Biochemist: The target is a DSBA-like thioredoxin domain-containing protein from a Clostridiaceae bacterium.

Target sequence: MNILEVFFDYECPYCMKGYEYLRKHLPAHPEITVVFRPCEAHPRPEDHPPHTDLAIQGYYFAKVKNNDLHAYNTRLFEAVHKDEIDVENPHVLADYVADLVDRDDYVRVLQDGTYREIQEKGNDYAYEDNDVWFLPAFRMNGETLDAVGDVGVTEEQVSDFLRKAKR

Starting nanobody, numbered sequentially along the chain: QVQLQESGGGLVQAGGSLRLSCAASGSSRVPDLMGWYRQAPGKQRELVAHSDYDGITYYADSVKGRFTISRDNAKNTVYLQMNSLKPEDTAVYYCNAVLFDLGGGNPDYWGQGTQVTVSS

A model of the two together, with the target as the first chain:
């Protein structure tokens, strides 16, 4: 059983690259189950906008509704790094992803905080339970691949890490 | 090719309880989502509940507080505990499993369905 945990934040440009590498190479490894572990690189009270807590709560909504989660993740990286929308505004976020999720339900779960506790626990799981210091980070079969500060991960590091899957 | 086997349906009086089970086989991966849809005669199939690998859940508003979904990842099995059943819960319940695919769509798989009938 190969469970690949991927720690990432939509705010992190190195995570955007790591996500692209993962997408490219993962099809060669049908035995790997990926579990995304979104976490905030800069959670409040650190004053480092944009804060992605709402985007991450939206991730959990999209996941459990079986919306197109890959499209959602790609769109949120674009929201932060390409279009620079106000991801801290639930209505702006909802409009940006309205073709991927039910807009009204998305706004409702963000305003109600339906997935807030899970999102906050994701920070604890990354930093307190898994000693993640830099994003993205990868865990599988007791092996680790951690980003290097201000560098991230390379495509070959990701590809090599996937080959550690048990056959 | 994921194969799903449901069990646990049947006839029950209003206010009663049932527990549905669904076991997945035929995949080297643990399904990312497992859950239940239902379809009453003349109605569209509707999502009742999903659980992801970690037990993060979704429930339709009509079943919140009455139904509980749970998973046993070691057995690739999902359960739906249905309490305080109402006649409007009468439907065929279909197990659903989803394998997330970063290279394209998210293929999903369906059981054959199990009938739940709630009599007044």
């Amino acid at each position: 059983m190969n469970i690949l945990e991927v720690f990432f934040d939509y705010e992190c440009p190195y995570c955007m690259k790591g996500y692209e590498y993962l997408r490219k190479h993962l099809p060669a490894h049908p035995e790997i189950t990926v579990v995304f572990r979104p976490c905030e690189a800069h959670p409040r009270p650190e004053d480092h906008p944009p804060h992605t807590d709402l985007a991450i709560q939206g991730y959990y909504f999209a996941k459990v509704k079986n919306n197109d989660l890959h499209a959602y993740n790609t769109r949120l990286f674009e929201a932060v790094h390409k279009d620079e929308i106000d991801v801290e505004n639930p209505h702006v976020l909802a409009d940006y992803v309205a073709d991927l999720v039910d807009r009204d339900d998305y706004v409702r779960v963000l305003q109600d905080g339906t997935y807030r506790e899970i999102q906050e626990k994701g920070n604890d799981y990354a930093y307190e339970d898994n000693d993640v210091w830099f994003l993205p980070a990868f865990r599988m079969n007791g092996e680790t691949l951690d980003a290097v500060g201000d560098v991230g991960v390379t495509e070959e590091q990701v590809s090599d890490f996937l080959r550690k899957a048990k056959r | 090719q994921v194969q799903l086997q449901e069990s646990g349906g049947g006839l029950v009086q209003a206010g009663g309880s049932l527990r549905l089970s669904c076991a997945a086989s035929g995949s080297s991966r643990v399904p990312d989502l497992m859950g239940w849809y239902r379809q009453a005669p003349g109605k569209q199939r509707e999502l009742v509940a999903h659980s992801d690998y970690d037990g993060i859940t979704y429930y339709a508003d009509s079943v919140k507080g009455r139904f509980t979904i749970s998973r046993d990842n070691a057995k690739n099995t999902v359960y739906l505990q249905m309490n305080s059943l109402k006649p409007e819960d009468t439907a065929v319940y279909y197990c659903n499993a989803v394998l997330f695919d970063l290279g394209g769509g998210n293929p999903d798989y369906w059981g054959q369905g199990t009938q739940v009938t709630v009599s007044s």

Structural biologist: All the structures and binding effects here come from computed models of the complex, not from measurements.

Biochemist: What does the first trial, L102F/D108E, do?

Structural biologist: In the binder's CDR3, Leu102 touches target Tyr19, Leu22, Arg23, Leu26 and Phe36, while Asp108 has no stable partner. Predicted affinity is higher, so this becomes the working design. Phe102 meets target Phe36 and Leu69, keeping a backbone hydrogen bond to Arg23, and Glu108 grazes target Asn66. Neither swap can be credited alone.

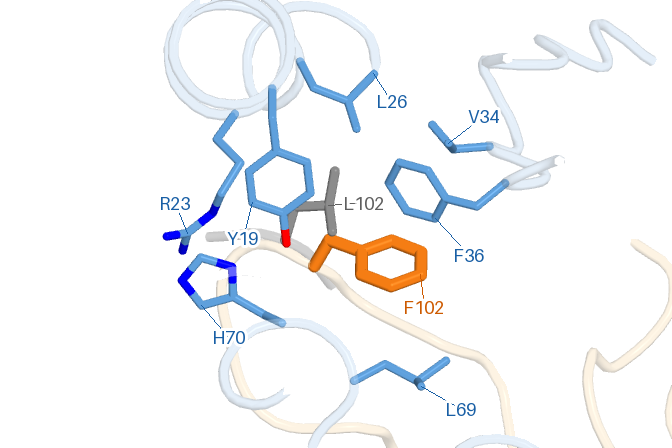
L102F, with the old side chain gray, the new one orange, and target residues including Arg23, Phe36 and Leu69 blue. The close-ups each come from a single predicted structure, whose polar contacts are dashed; only those that persist from model to model count as bonds in the text.

Biochemist: And Y58D, in CDR2?

Structural biologist: Tyr58 lies against target Val64 and Lys65, hydrogen-bonding to the lysine. The swap is expected to help and is kept. Aspartate retains both neighbours and forms a salt bridge with Lys65, so charge pairing probably explains the gain.

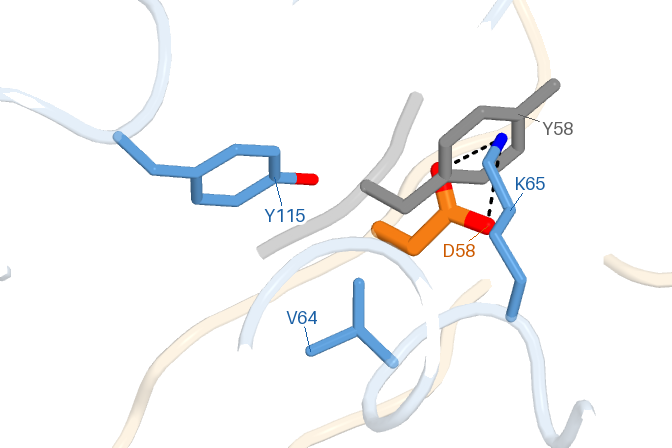
Y58D beside target Val64, Lys65 and Tyr115.

Biochemist: What about Y53D, in the same loop?

Structural biologist: Tyr53 rests on target Ile3 and Val35. This variant is predicted to bind far worse. Asp53 pairs with target Lys63 instead, which apparently cannot make up for uncovering that hydrophobic patch.

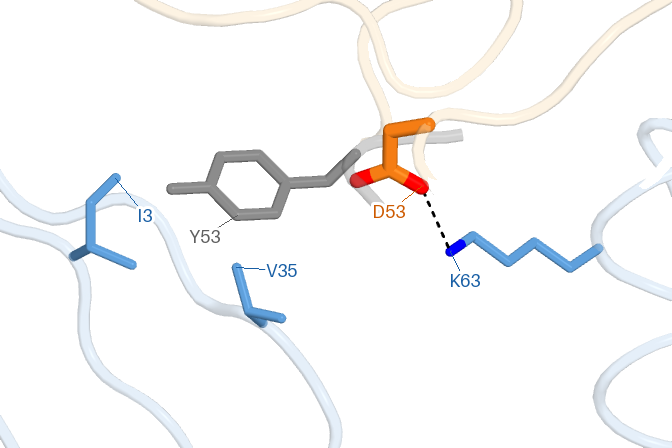
Y53D with target Ile3, Val35 and Lys63.

Biochemist: How does V30I/I56V/N106I fare?

Structural biologist: Val30 in CDR1 contacts target Met1 and Thr33, Ile56 sits among target Tyr60, Val64, Tyr115 and Ile118, and Asn106 hydrogen-bonds to target Asn66. Together the swaps are predicted to weaken binding. Ile30 keeps its contacts, but Val56 loses Tyr60 and Ile106 loses the hydrogen bond. Either loss could matter.

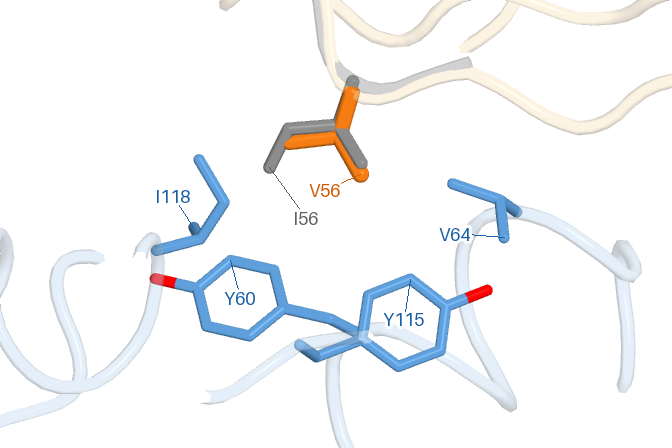
I56V among target Tyr60, Val64, Tyr115 and Ile118.

Biochemist: And L33M/Y53D/F102V?

Structural biologist: In the working design, Leu33 touches target Asn66, Tyr53 covers target Ile3 and Val35, and Phe102 meets target Tyr19 and Phe36. Predicted affinity is much lower, and no reliable pose emerges. Y53D, already costly alone, may be enough to explain it.

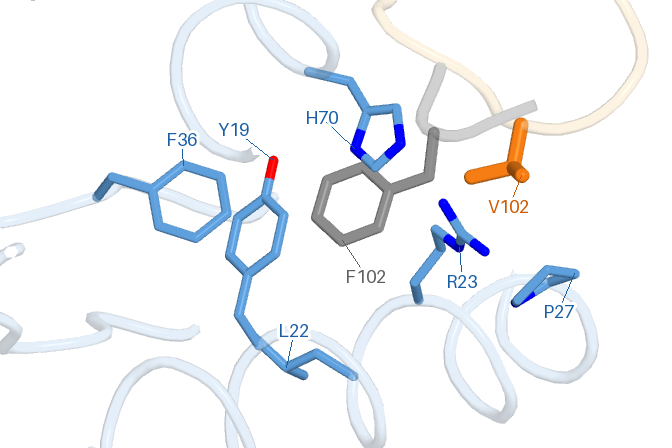
F102V laid onto the earlier design's pose, near target Tyr19, Leu22 and Phe36.

Biochemist: What happens with I56K?

Structural biologist: Ile56 occupies the target's Tyr60, Val64, Tyr115 and Ile118 cluster. Lysine is expected to hurt. The nanobody docks differently, with Lys56 against target Pro30 and hydrogen-bonded to the Ile32 backbone. The nonpolar cluster probably accommodates a charge poorly.

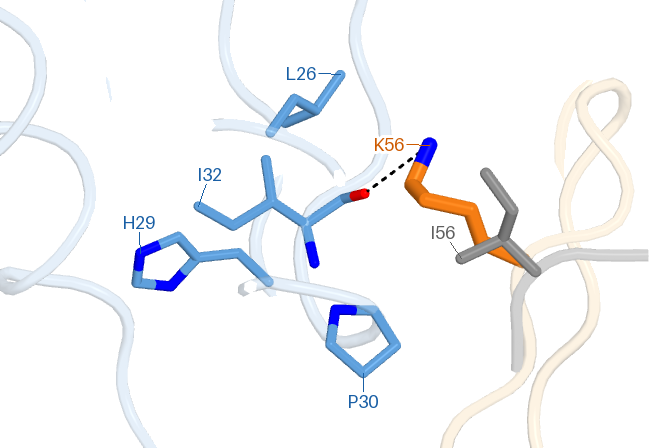
I56K, with the old binder laid onto the new pose, near target Pro30 and Ile32.

Biochemist: And D52N/Y53M/V98D?

Structural biologist: Asp52 forms a salt bridge with target Lys63, Tyr53 covers target Ile3 and Val35, and Val98 touches target Asn66. The set is predicted to be very harmful. With no trustworthy pose, I can only suspect the lost charge pair and aromatic ring.

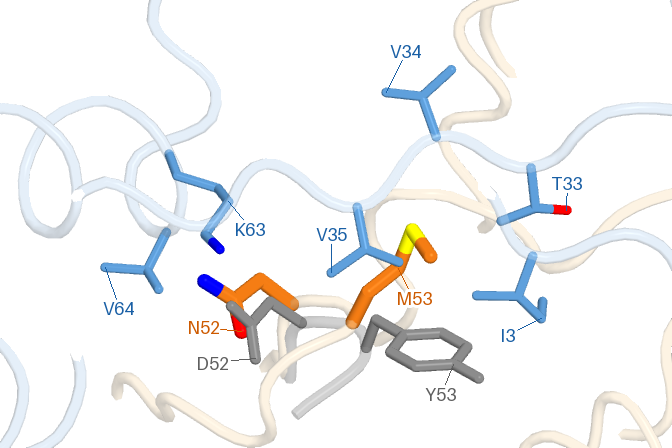
Y53M and D52N laid onto the earlier design's pose, near target Ile3, Val35 and Lys63.

Biochemist: What does S28R/V30H/I56L do?

Structural biologist: Ser28 touches target Glu31 and hydrogen-bonds to the Pro30 backbone, Val30 contacts target Met1 and Thr33, and Ile56 fills its cluster. The trio is predicted to strengthen binding and joins the working design. Arg28 gains a salt bridge with Glu31, His30 adds packing against Thr33, and Leu56 keeps the same partners. The new charge pair plausibly contributes, though this trial doesn't isolate it.

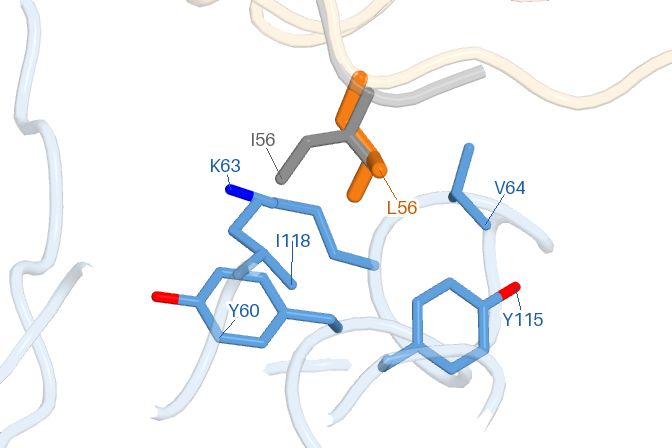
I56L among target Tyr60, Val64, Tyr115 and Ile118.

Biochemist: How about R28I/L56I/N106E?

Structural biologist: Arg28 pairs with target Glu31, Leu56 fills the cluster, and Asn106 hydrogen-bonds to target Asn66 and the Asn67 backbone. Predicted affinity is lower. Ile28 still packs but has no salt bridge, Ile56 misses target Tyr115, and Glu106 finds no lasting partner. The blame may be shared.

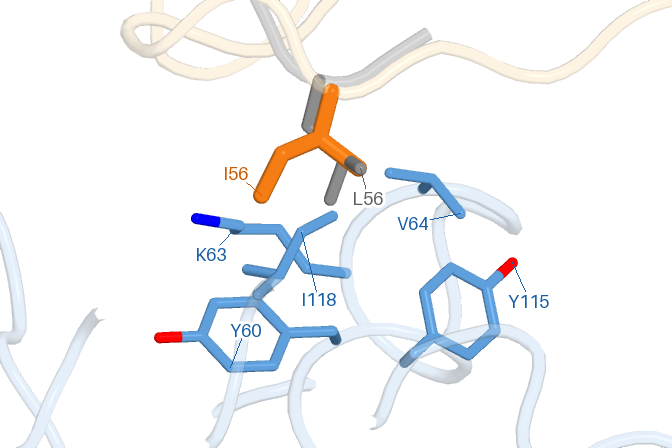
L56I with target Tyr60, Val64, Tyr115 and Ile118.

Biochemist: And R29H?

Structural biologist: Arg29 lies along target Ile32 and Thr33. The variant is predicted to bind worse. Histidine keeps both and adds a hydrogen bond to the target's Pro30 backbone, so its contacts don't explain the result.

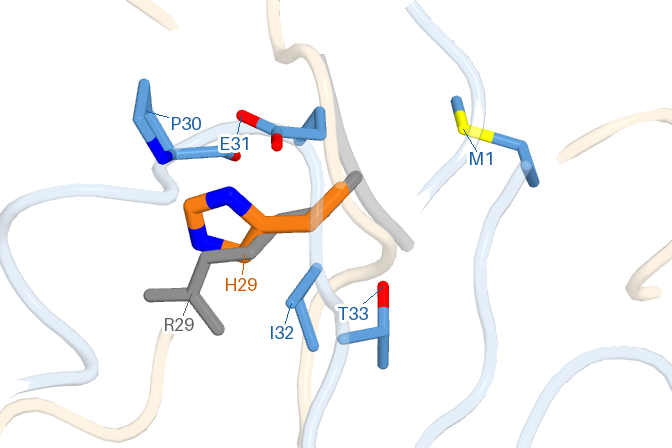
R29H beside target Pro30, Ile32 and Thr33.

Biochemist: What comes of L33W/G105H/N106Q?

Structural biologist: Leu33 touches target Asn66, Gly105 skims target Asp68, and Asn106 bonds to target Asn66 and Asn67. These swaps are expected to hurt badly. Trp33 moves onto target Lys63 and Val64, His105 has no stable contact, and Gln106 keeps only the Asn67 bond. Binder Leu56 loses most of its cluster, perhaps displaced by the bulky tryptophan.

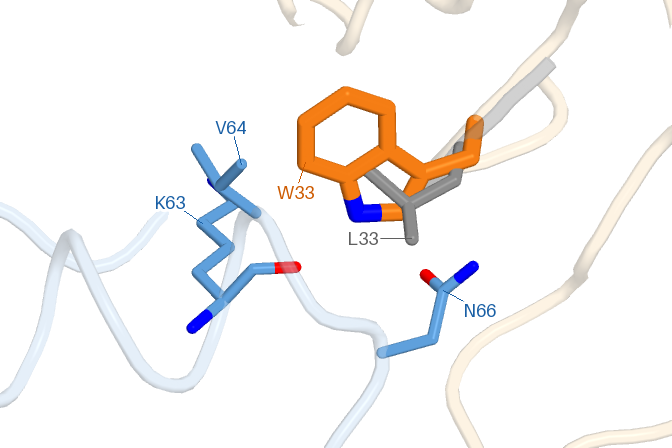
L33W near target Lys63, Val64 and Asn66.

Biochemist: And R28I by itself?

Structural biologist: Arg28 leans on target Pro30 and pairs with Glu31. Predicted affinity is far lower, a larger drop than when this swap had company. Ile28 loses steady contact, and binder Arg29 and His30 lose interactions around target Thr33, suggesting that position 28 helps hold CDR1 in place.

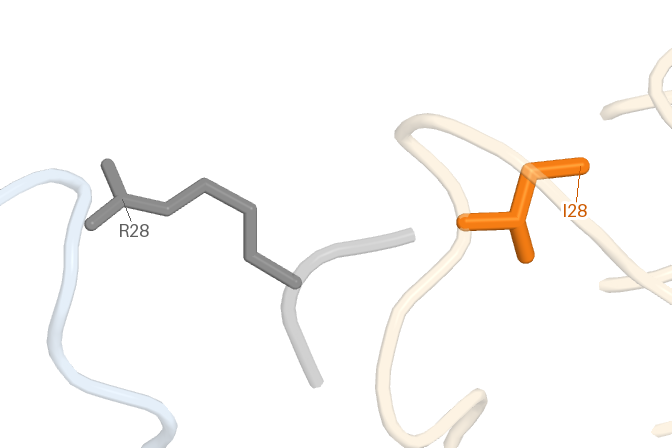
R28I, with the old binder laid onto the new pose and no target residue close enough to draw.

Biochemist: What about R29G/D52N?

Structural biologist: Arg29 contacts target Ile32 and Thr33, and Asp52 pairs with target Lys63. This is predicted to weaken binding greatly. Gly29 hardly reaches the target, and Asn52 loses the salt bridge, though binder Asp54 takes it up. Binder Arg28 also leaves target Glu31, possibly because glycine loosens the loop.

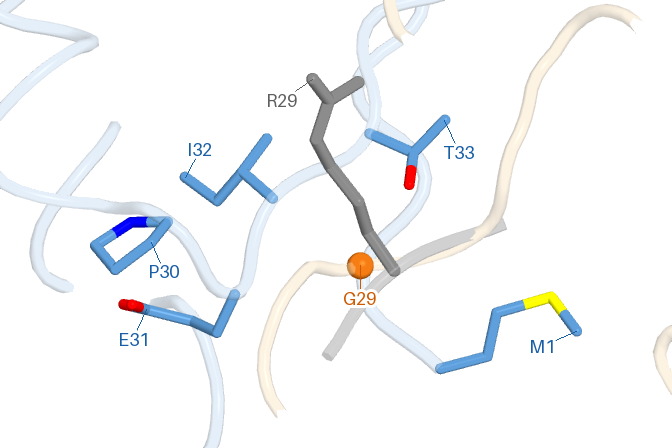
R29G near target Pro30, Glu31, Ile32 and Thr33.

Biochemist: And R28K?

Structural biologist: Arg28 has its target Pro30 contact and Glu31 salt bridge. Lysine is predicted to be harmless but no improvement, so arginine stays. Lys28 touches both without the bridge, suggesting that a long, positive side chain matters more than that particular bond.

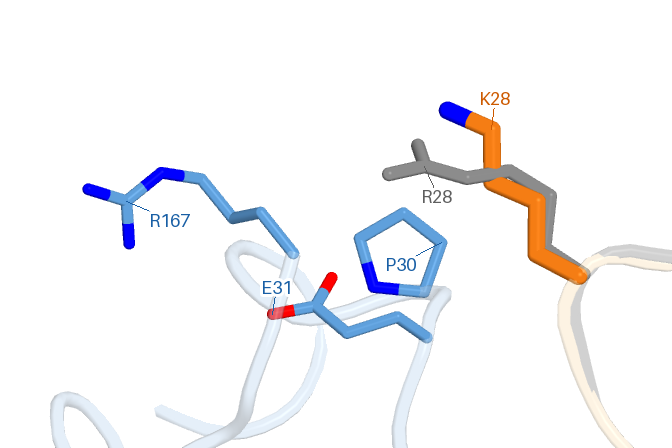
R28K with target Pro30, Glu31 and Arg167.

Biochemist: How does R29G/L33R/L56I do?

Structural biologist: Arg29 rests on target Ile32 and Thr33, Leu33 on target Asn66, and Leu56 in its cluster. The variant is predicted to bind much worse and cannot be placed reliably. R29G features in another large drop, but is never isolated.

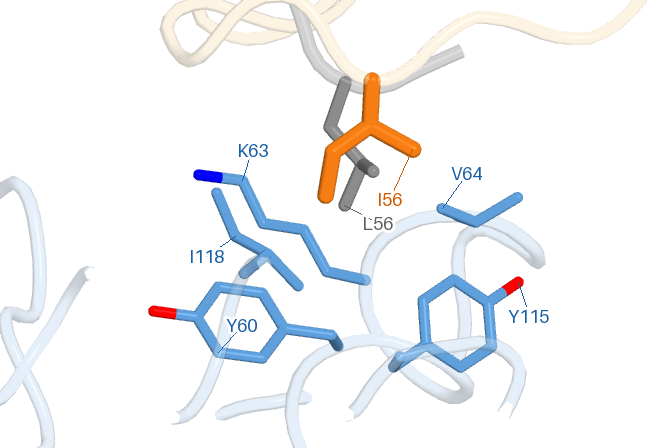
L56I beside target Tyr60, Val64, Tyr115 and Ile118.

Biochemist: And D32R/L33D?

Structural biologist: Asp32 only brushes target Val34, and Leu33 touches target Asn66. The pair is expected to hurt severely. No dependable pose shows why, though burying a charge at position 33 could be costly.

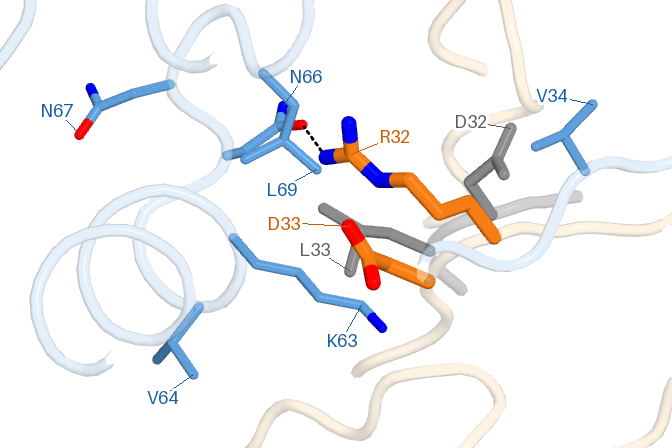
D32R and L33D near target Val34, Lys63 and Asn66.

Biochemist: What does F102L do?

Structural biologist: Phe102 now nestles among target Tyr19, Leu22, Arg23, Leu26 and Phe36. Predicted affinity is about unchanged, and phenylalanine stays. Leucine trades Tyr19 for target His70 and makes a backbone hydrogen bond to Arg23. Either hydrophobic side chain seems to suit this patch.

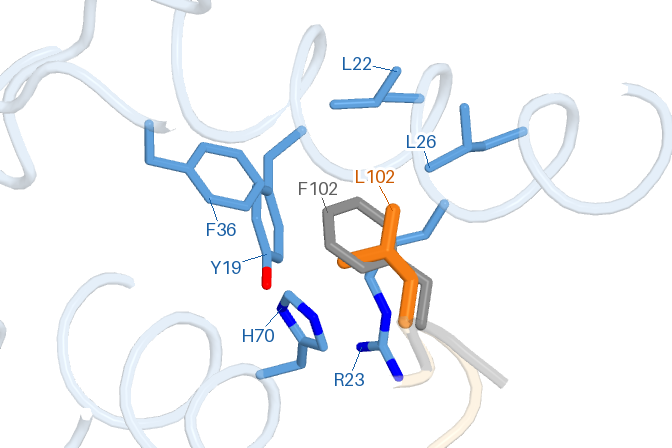
F102L among target Tyr19, Leu22, Arg23, Leu26, Phe36 and His70.

Biochemist: And D58E/F102L?

Structural biologist: Asp58 touches target Val64 and pairs with Lys65, while Phe102 covers the same patch. The combination is predicted to be harmful, although Glu58 and Leu102 preserve those contacts. Since F102L alone is neutral, the longer glutamate is the likelier cause, for reasons the contacts don't reveal.

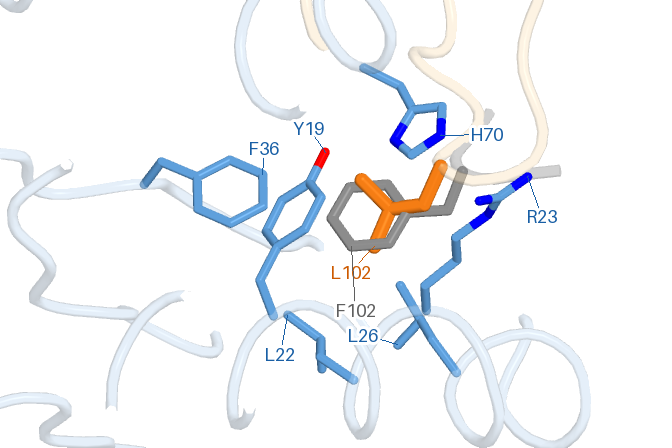
F102L with target Tyr19, Leu22, Arg23, Leu26 and Phe36.

Biochemist: Which design comes out best overall?

Structural biologist: The one carrying S28R/V30H/I56L/Y58D/L102F/D108E. It has a confidently modelled interface and is predicted to bind far better than the start.

Its sequence: QVQLQESGGGLVQAGGSLRLSCAASGSRRHPDLMGWYRQAPGKQRELVAHSDYDGLTDYADSVKGRFTISRDNAKNTVYLQMNSLKPEDTAVYYCNAVLFDFGGGNPEYWGQGTQVTVSS

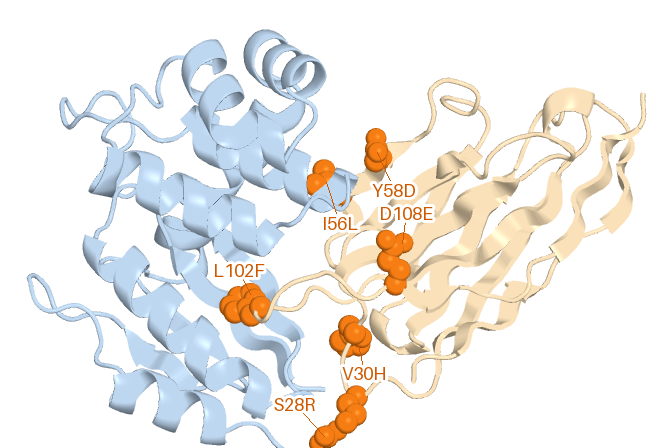
The final complex, with the target pale blue, the binder pale orange, and side chains that differ from the start as orange spheres.

Biochemist: So what does this target want from a binder?

Structural biologist: The predictions favor covering its hydrophobic patches: binder Tyr53 on target Ile3 and Val35, leucine or isoleucine at 56 against target Tyr60, Val64, Tyr115 and Ile118, and phenylalanine or leucine at 102 near target Phe36.

Around these, they favor complementary charges: arginine or lysine at 28 by target Glu31, and aspartate at 58 by target Lys65. The best design also pairs Asp52 with target Lys63 and Asp54 with target Arg37, and hydrogen-bonds Asn106 to target Asn66, though no trial isolates those residues. In CDR1, the predictions favor keeping Arg29 and, less certainly, Leu33.

They disfavor aspartate at 53, lysine at 56, isoleucine at 28 and probably glutamate at 58. In these models, a new salt bridge pays off when the existing packing is kept.